Designing a minibinder against ribosomal protein uL22

A helical arginine sits at the heart of this site on the large ribosomal subunit protein uL22 from Planctomycetota. Around it lie more arginines and lysines, with a small patch of proline, tyrosine and phenylalanine alongside. The target sequence may cover just one domain, and the binder has 77 residues. All structures and binding effects described here are computed, and none has been measured.

Target: MQFVARHRRAPISARKARLVVDLIRGKHVNDALQILRSTSKRASYFVDRVLRSAMANADQSLEADMDNLKVAEAWVDEGPTQRKWKPRPRGRAVTIRSHTCHINLVLDDGQ

Starting binder: SKYEDLLDKMGDRYVELVKENHPKSEDEADDLADQVFNEYSDEVEEVLKEMGYSDELKTQFISDNNELMYELWIELQ

In silico complex, binder last:
Amino acid sequence: MQFVARHRRAPISARKARLVVDLIRGKHVNDALQILRSTSKRASYFVDRVLRSAMANADQSLEADMDNLKVAEAWVDEGPTQRKWKPRPRGRAVTIRSHTCHINLVLDDGQ
Amino acid sequence: SKYEDLLDKMGDRYVELVKENHPKSEDEADDLADQVFNEYSDEVEEVLKEMGYSDELKTQFISDNNELMYELWIELQ
């Protein structure tokens, strides 16, 4: 059985989030949680939320083999990039870029 | 507020790291932002808990912190 979760518009660039999801792709969920806990990156918080959401979906099915739950698929889509114009006291205004991404996980219990 | 004071402290630390390391790209500067976030992770959790922690609040803090650090990076160029 497969269980899906998605986090839309996480305030992290897709590049940064991909580095983190690449670490957990193919891992058992317990190993993935350990990896995310030990990863000192802002993106790991958002990936952890998606992983825990997918695990909760699996648990709610009452039929999932929670002992054999693995990250079967993991990918990141680019979200909207916001550009903000901020005035500076002594110069031209500066453009602030705010990247977002969508984080996707598919868990599989091997059944 | 403690929220704003924390952002200011993390911003000051980020400026120190940028001046020390001379990052050559946005990606390198963003790696220093991750370093600052890791250094302050316990204080971030404490401040957010005092404000009534939620995932939405932490998401907003990270977004505000990202914008502040990007602005500081641009100002230092």

The binder's helix 2 faces that arginine, R42, along with target R15, K16 and K41. Helix 3 runs across target P11, Y45 and F46 to strands bearing K84, I96 and R97. Substitutions are always in the binder, and each design is compared with the baseline, the best design up to that point.

1. What do E26->R, F37->L and E71->D do together? E26 forms a salt bridge with target R97, F37 rests against target R42, and E71 lies on target I96. Computed binding goes down sharply. No reliable bound arrangement emerges. Placing an arginine opposite R97 could turn attraction into repulsion, but the three effects cannot be separated.

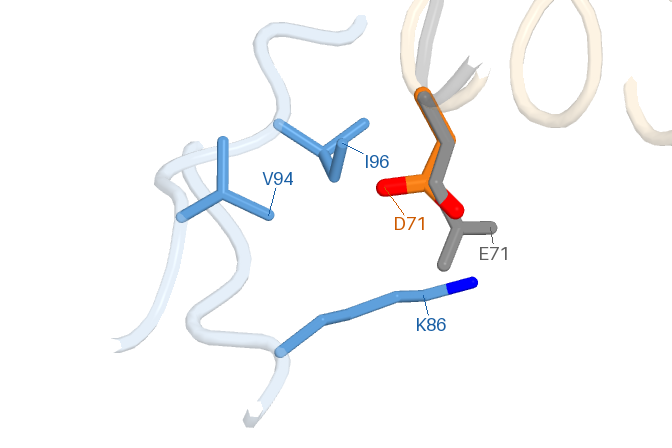
E71->D is overlaid on the baseline pose near target K86, V94 and I96, with the old side chain gray, the new one orange and target residues blue. Each close-up shows one of several predicted models, with close polar atoms joined by dashes; the text follows the consensus of the predictions, so the two can differ.

2. How does helix 3 respond to K58->M and I62->L? K58 leans on target Y45, while I62 touches both Y45 and F46. The pair is predicted to be highly damaging. M58 still meets Y45, but L62 reaches only F46, and binder T59 loses its contacts with target F46 and R49. The patch may be sensitive to side-chain shape, since both replacements are hydrophobic.

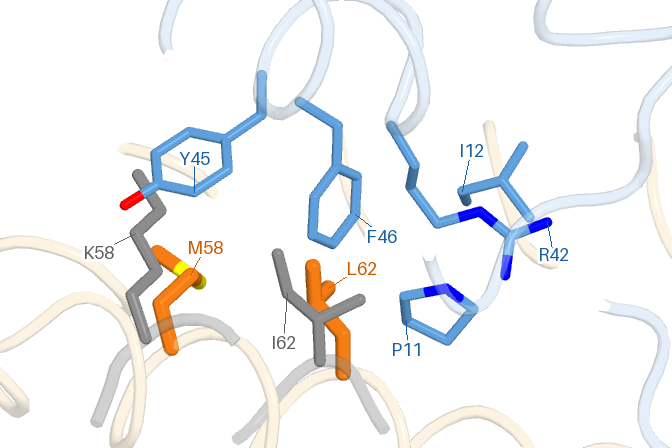
I62->L and K58->M are shown with target P11, I12, R42, Y45 and F46.

3. What comes of N38->D? This helix 2 asparagine sits against target S40. The substitution is predicted to be tolerated, with binding about level. D38 keeps the contact and adds a hydrogen bond to S40. Aspartate is close to asparagine in size, which may explain the easy fit, but the baseline stays as it is.

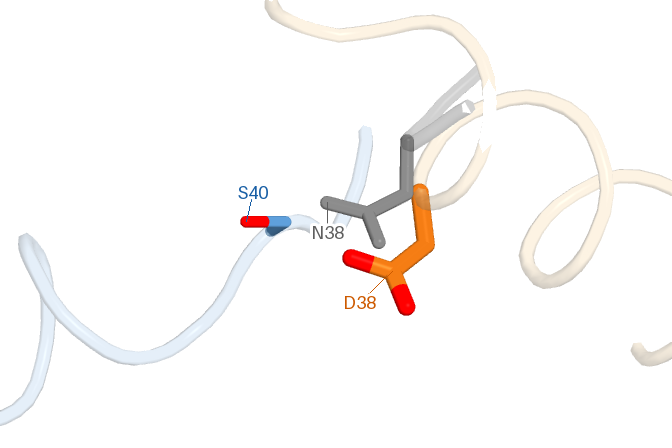
N38->D appears beside target S40.

4. What follows from combining D30->E, F37->R and Y53->R? D30 pairs with the charges of target K16 and R42, F37 lies on R42, and Y53, in a loop, only grazes target Y45. Computed binding goes down steeply, and the binder cannot be placed with confidence. Two added arginines probably suit this positive surface poorly, though lengthening the acid at position 30 may also matter.

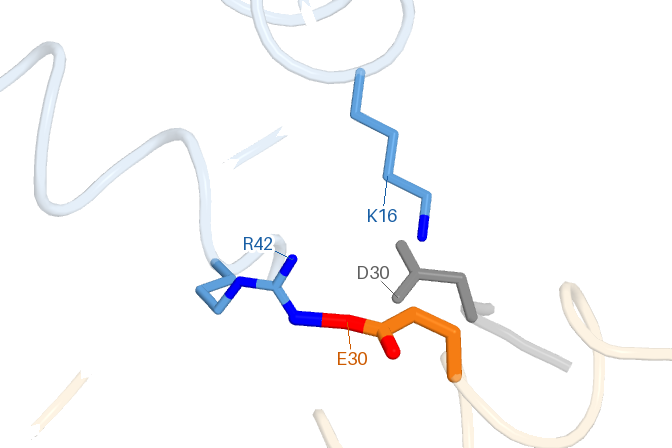
D30->E is drawn with target K16 and R42.

5. How does D34->Q fare? D34 makes salt bridges to target K16 and R42, touches K41 and hydrogen-bonds to the R42 backbone. This single change is predicted to be severely damaging, leaving no dependable model of the complex. Glutamine is longer and uncharged, so the likely cause is the loss of a compact acid that serves two positive side chains at once.

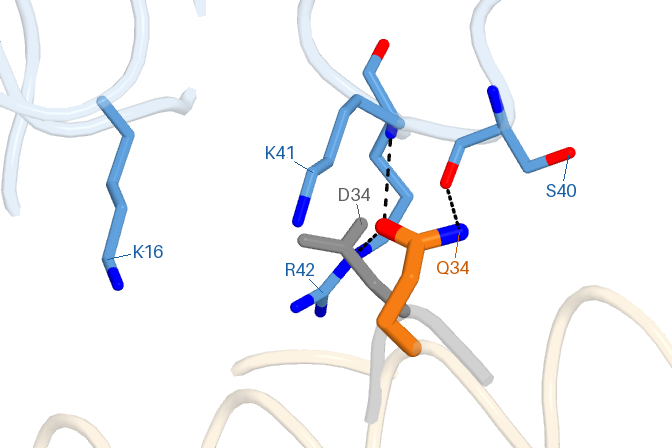
D34->Q is shown among target K16, S40, K41 and R42.

6. What if D34->Q is accompanied by F37->Q? D34 bridges target K16 and R42, and the F37 ring contacts R42 one helical turn further along. Computed binding again goes far down, with no convincing placement. Because D34->Q does this alone, the design says little about position 37.

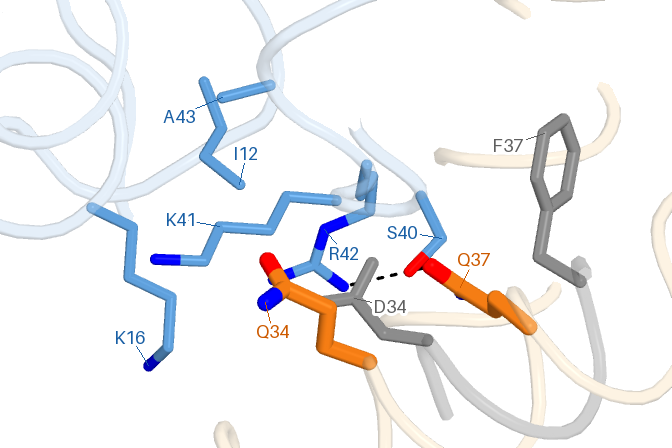
D34->Q and F37->Q appear with target I12, K16, S40, K41, R42 and A43.

7. What is the effect of D27->W with K58->L? D27 lies against target R15 and pairs with its charge, while K58 contacts target Y45. The combination is predicted to be damaging. Both new residues touch the same partners, but tryptophan cannot form the salt bridge, and binder D55 loses its hydrogen bond to Y45. The missing charge pair is a plausible cause, although L58 may contribute.

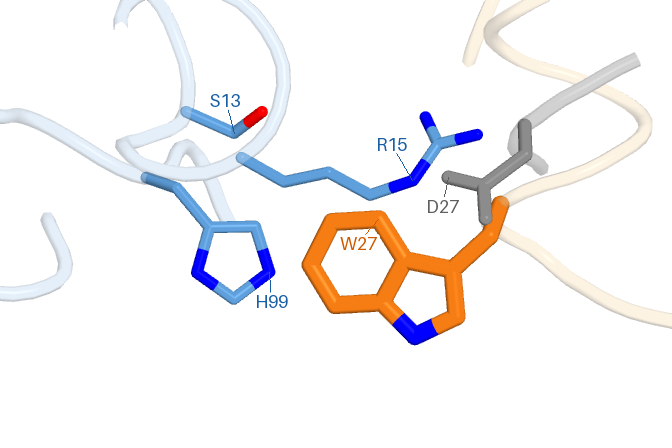
D27->W is drawn near target S13, R15 and H99.

8. Where does Y53->N lead? The loop tyrosine makes only glancing contact with target Y45. Computed binding goes up, and this design becomes the baseline. N53 has no lasting contact with the target. Elsewhere, binder E26 gains a hydrogen bond to target H99, D31 a salt bridge to R15, and F37 a contact with K41, while several other contacts disappear. The smaller residue may let the helices settle differently, but the contacts give no clear explanation.

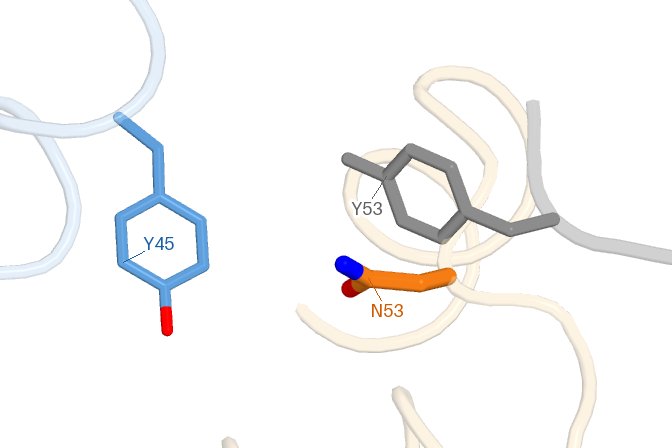
Y53->N is shown beside target Y45.

9. What happens with D31->L? In the new baseline, D31 forms salt bridges with both target R15 and K16. The substitution is predicted to be very damaging, and the modelled complex becomes unreliable. Leucine resembles aspartate in shape but is neutral and hydrophobic, which suggests that the negative charge is what counts here.

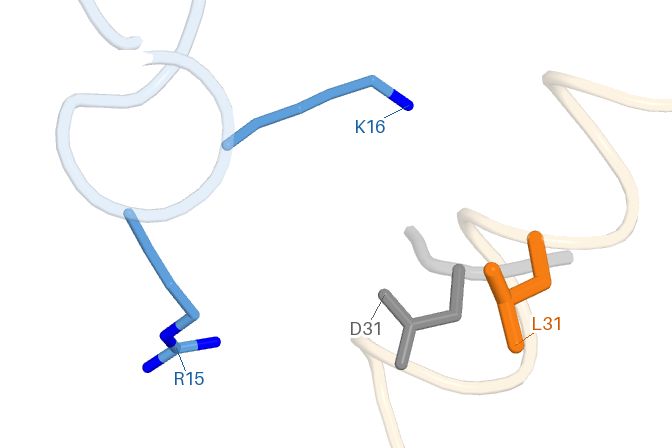
D31->L appears with target R15 and K16.

10. How does K58->Y affect the interface? The helix 3 lysine rests on target Y45. Computed binding goes down. Y58 also rests there, and binder D55 regains its hydrogen bond to Y45, but D55 and T59 each lose a hydrogen bond to target R49. The ring may nudge this end of the helix out of position in the present baseline.

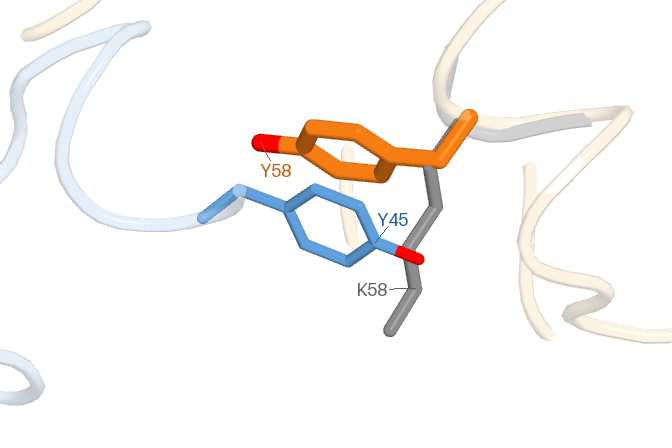
K58->Y is drawn against target Y45.

11. What do I62->F and E67->D bring? I62 nestles among target R42, Y45 and F46, while E67 touches target I96 and forms a salt bridge with K84. Together they are predicted to be strongly damaging. Both positions keep their partners, and D67 adds a hydrogen bond to target S98, so the contacts do not account for the drop. Crowding by the larger F62 is one possibility.

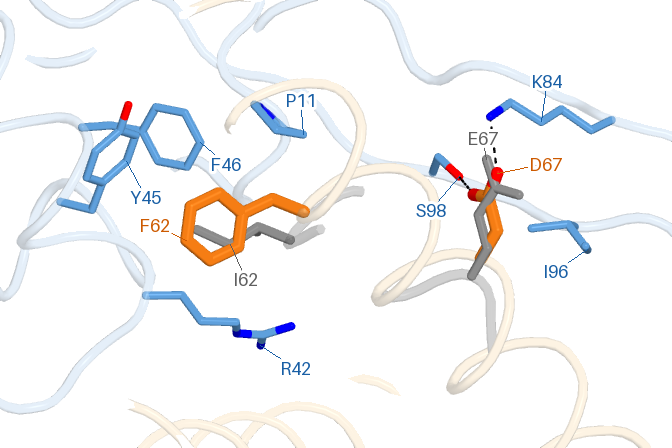
E67->D and I62->F are shown with target P11, R42, Y45, F46, K84, I96 and S98.

12. How do N38->D, K58->Y and N65->Y behave as a set? N38 hydrogen-bonds to target S40, K58 lies on target Y45, and N65 just brushes target R42. The set is predicted to be advantageous, and all three enter the baseline. D38 still touches S40 without the hydrogen bond, Y58 lies on Y45, and Y65 now presses against R42. An aromatic ring can pair well with arginine, making Y65 an appealing explanation, since neither other change helped alone. It is never tested separately, however, and the gain may depend on the combination.

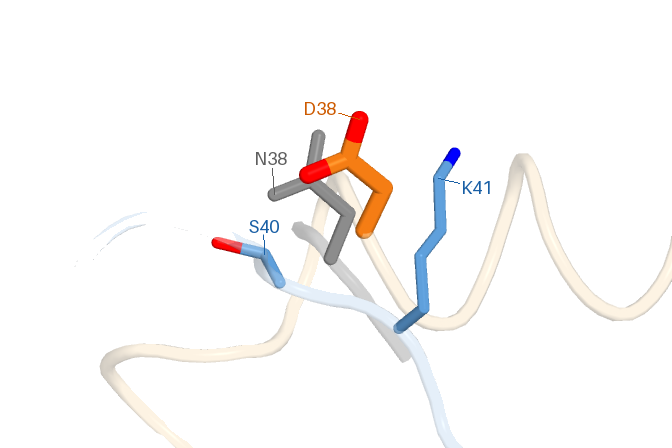
N38->D appears near target S40 and K41.

13. What does F37->Q do by itself? The phenylalanine lies across target K41 and R42. Computed binding goes down by a wide margin. Q37 retains only the R42 contact, and binder S41 loses a hydrogen bond to target S40. A broad ring probably covers the long stems of lysine and arginine better than a flexible polar side chain can.

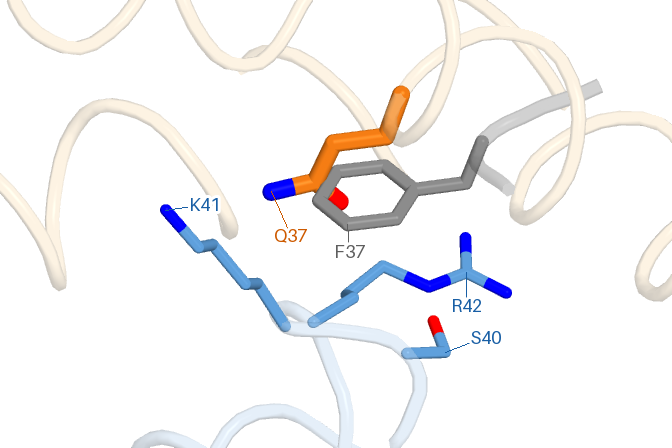
F37->Q is drawn with target S40, K41 and R42.

14. What results from D34->H, T59->S and I62->G? D34 pairs with target K16 and R42. T59 touches target P11 and F46 and hydrogen-bonds to R49, while I62 contacts R42 and F46. The trio is predicted to be highly damaging, with no trustworthy bound structure. Losing the acid fits the result for D34->Q, but the smaller residues also remove hydrophobic surface, and glycine can weaken a helix, so the blame may be shared.

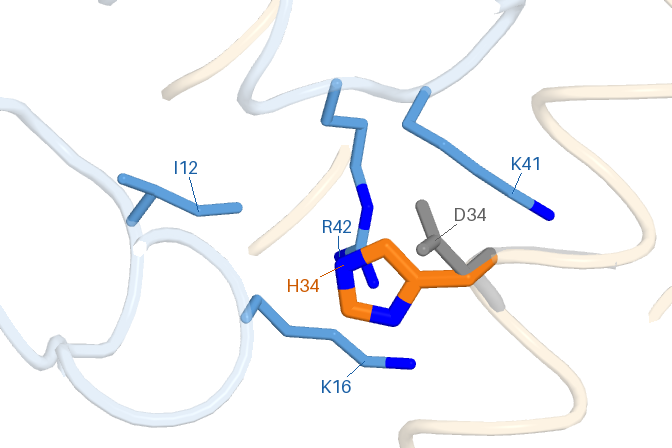
D34->H is overlaid on the baseline pose near target I12, K16, K41 and R42.

15. How does the binder take Q35->E with E67->D? Q35 has no regular target partner, and E67 now touches target K84 and I96 without a salt bridge. Computed binding goes up, and both substitutions are carried forward. D67 stays on I96, forms a salt bridge with K84 and hydrogen-bonds to target S98. E35 makes no steady contact, though its charge could attract the positive target from a distance. Either may contribute, and the result points to I62->F as the likelier problem in design 11.

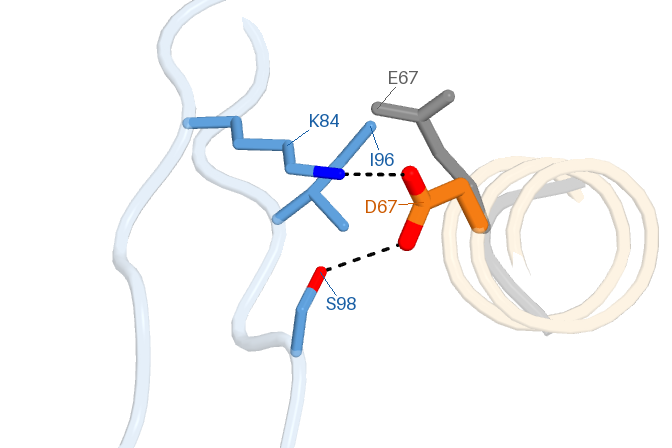
E67->D is shown with target K84, I96 and S98.

16. What is the outcome of F37->Q with Y70->D? F37 covers target K41 and R42, while Y70 lies on target I96 and R97 and hydrogen-bonds to R97. The predicted damage is large. Q37 touches only R42 and D70 only I96, and new salt bridges along helix 2 do not compensate. F37->Q was already costly alone, so the share due to Y70->D is uncertain.

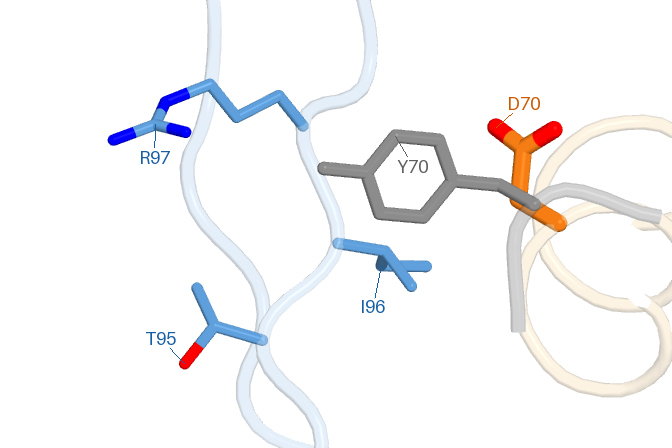
Y70->D appears beside target T95, I96 and R97.

17. What do A33->Y, Y70->I and E71->W do in combination? A33 scarcely reaches target R42, Y70 engages target I96 and R97, and E71 forms salt bridges with target K86 and R88. Computed binding goes down heavily. Y33 now lies on R42, but I70 keeps only I96, and W71 merely skims R88, V94 and I96. Lost polar contacts with the strands are a likely cause, though crowding by Y33 cannot be excluded.

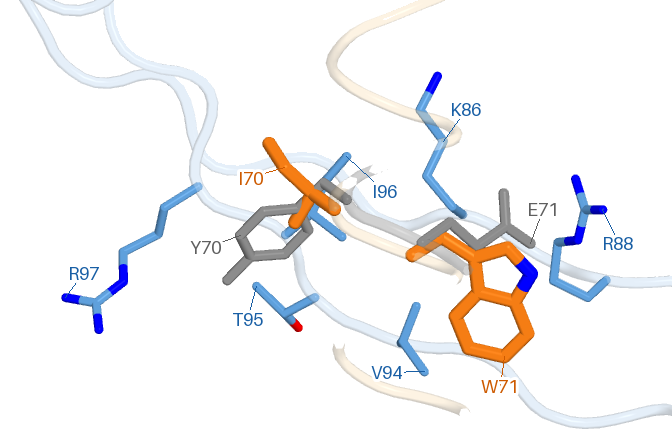
E71->W and Y70->I are drawn with target K86, R88, V94, T95, I96 and R97.

The best design overall is design 15, which carries Q35->E, N38->D, Y53->N, K58->Y, N65->Y and E67->D. Its predicted binding is far better than that of the starting binder, and its interface is modelled with confidence.

Final binder: SKYEDLLDKMGDRYVELVKENHPKSEDEADDLADEVFDEYSDEVEEVLKEMGNSDELYTQFISDYNDLMYELWIELQ

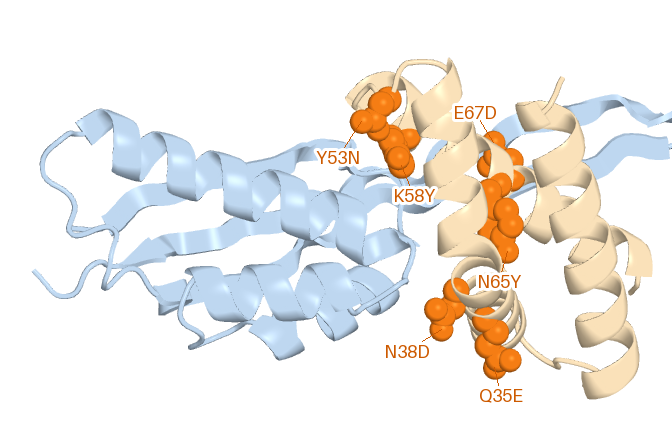
The whole final complex shows the target in pale blue and the binder in pale orange, with side chains that differ from the start as orange spheres.

The predictions favor an acidic helix 2 facing target R15, K16, K41 and R42. Binder D31 and D34 have the clearest support, since each pairs with two positive residues and replacing either alone sharply lowers computed binding. D27, D30 and D38 extend this acidic face. The predictions also favor the ring of F37 over target K41 and R42, and a small polar asparagine in place of tyrosine at loop position 53.

On helix 3, the evidence comes mostly from combined substitutions. The favored arrangement keeps the branched T59 and I62 on the target's P11, Y45 and F46 patch, with D55 pairing with target R49 and both Y65 and N66 meeting R42. Y58 on target Y45 is favored only in combination. Along the target's strands, the model places binder Y70 over I96 and R97, with acids at binder positions 26, 67, 71 and 75 meeting target R97, K84, K86 and R88.

The predictions argue against removing the central acids, giving up the ring at position 37 or reshaping I62, and more tentatively against adding arginines opposite this positive surface or trading salt bridges for hydrophobic bulk.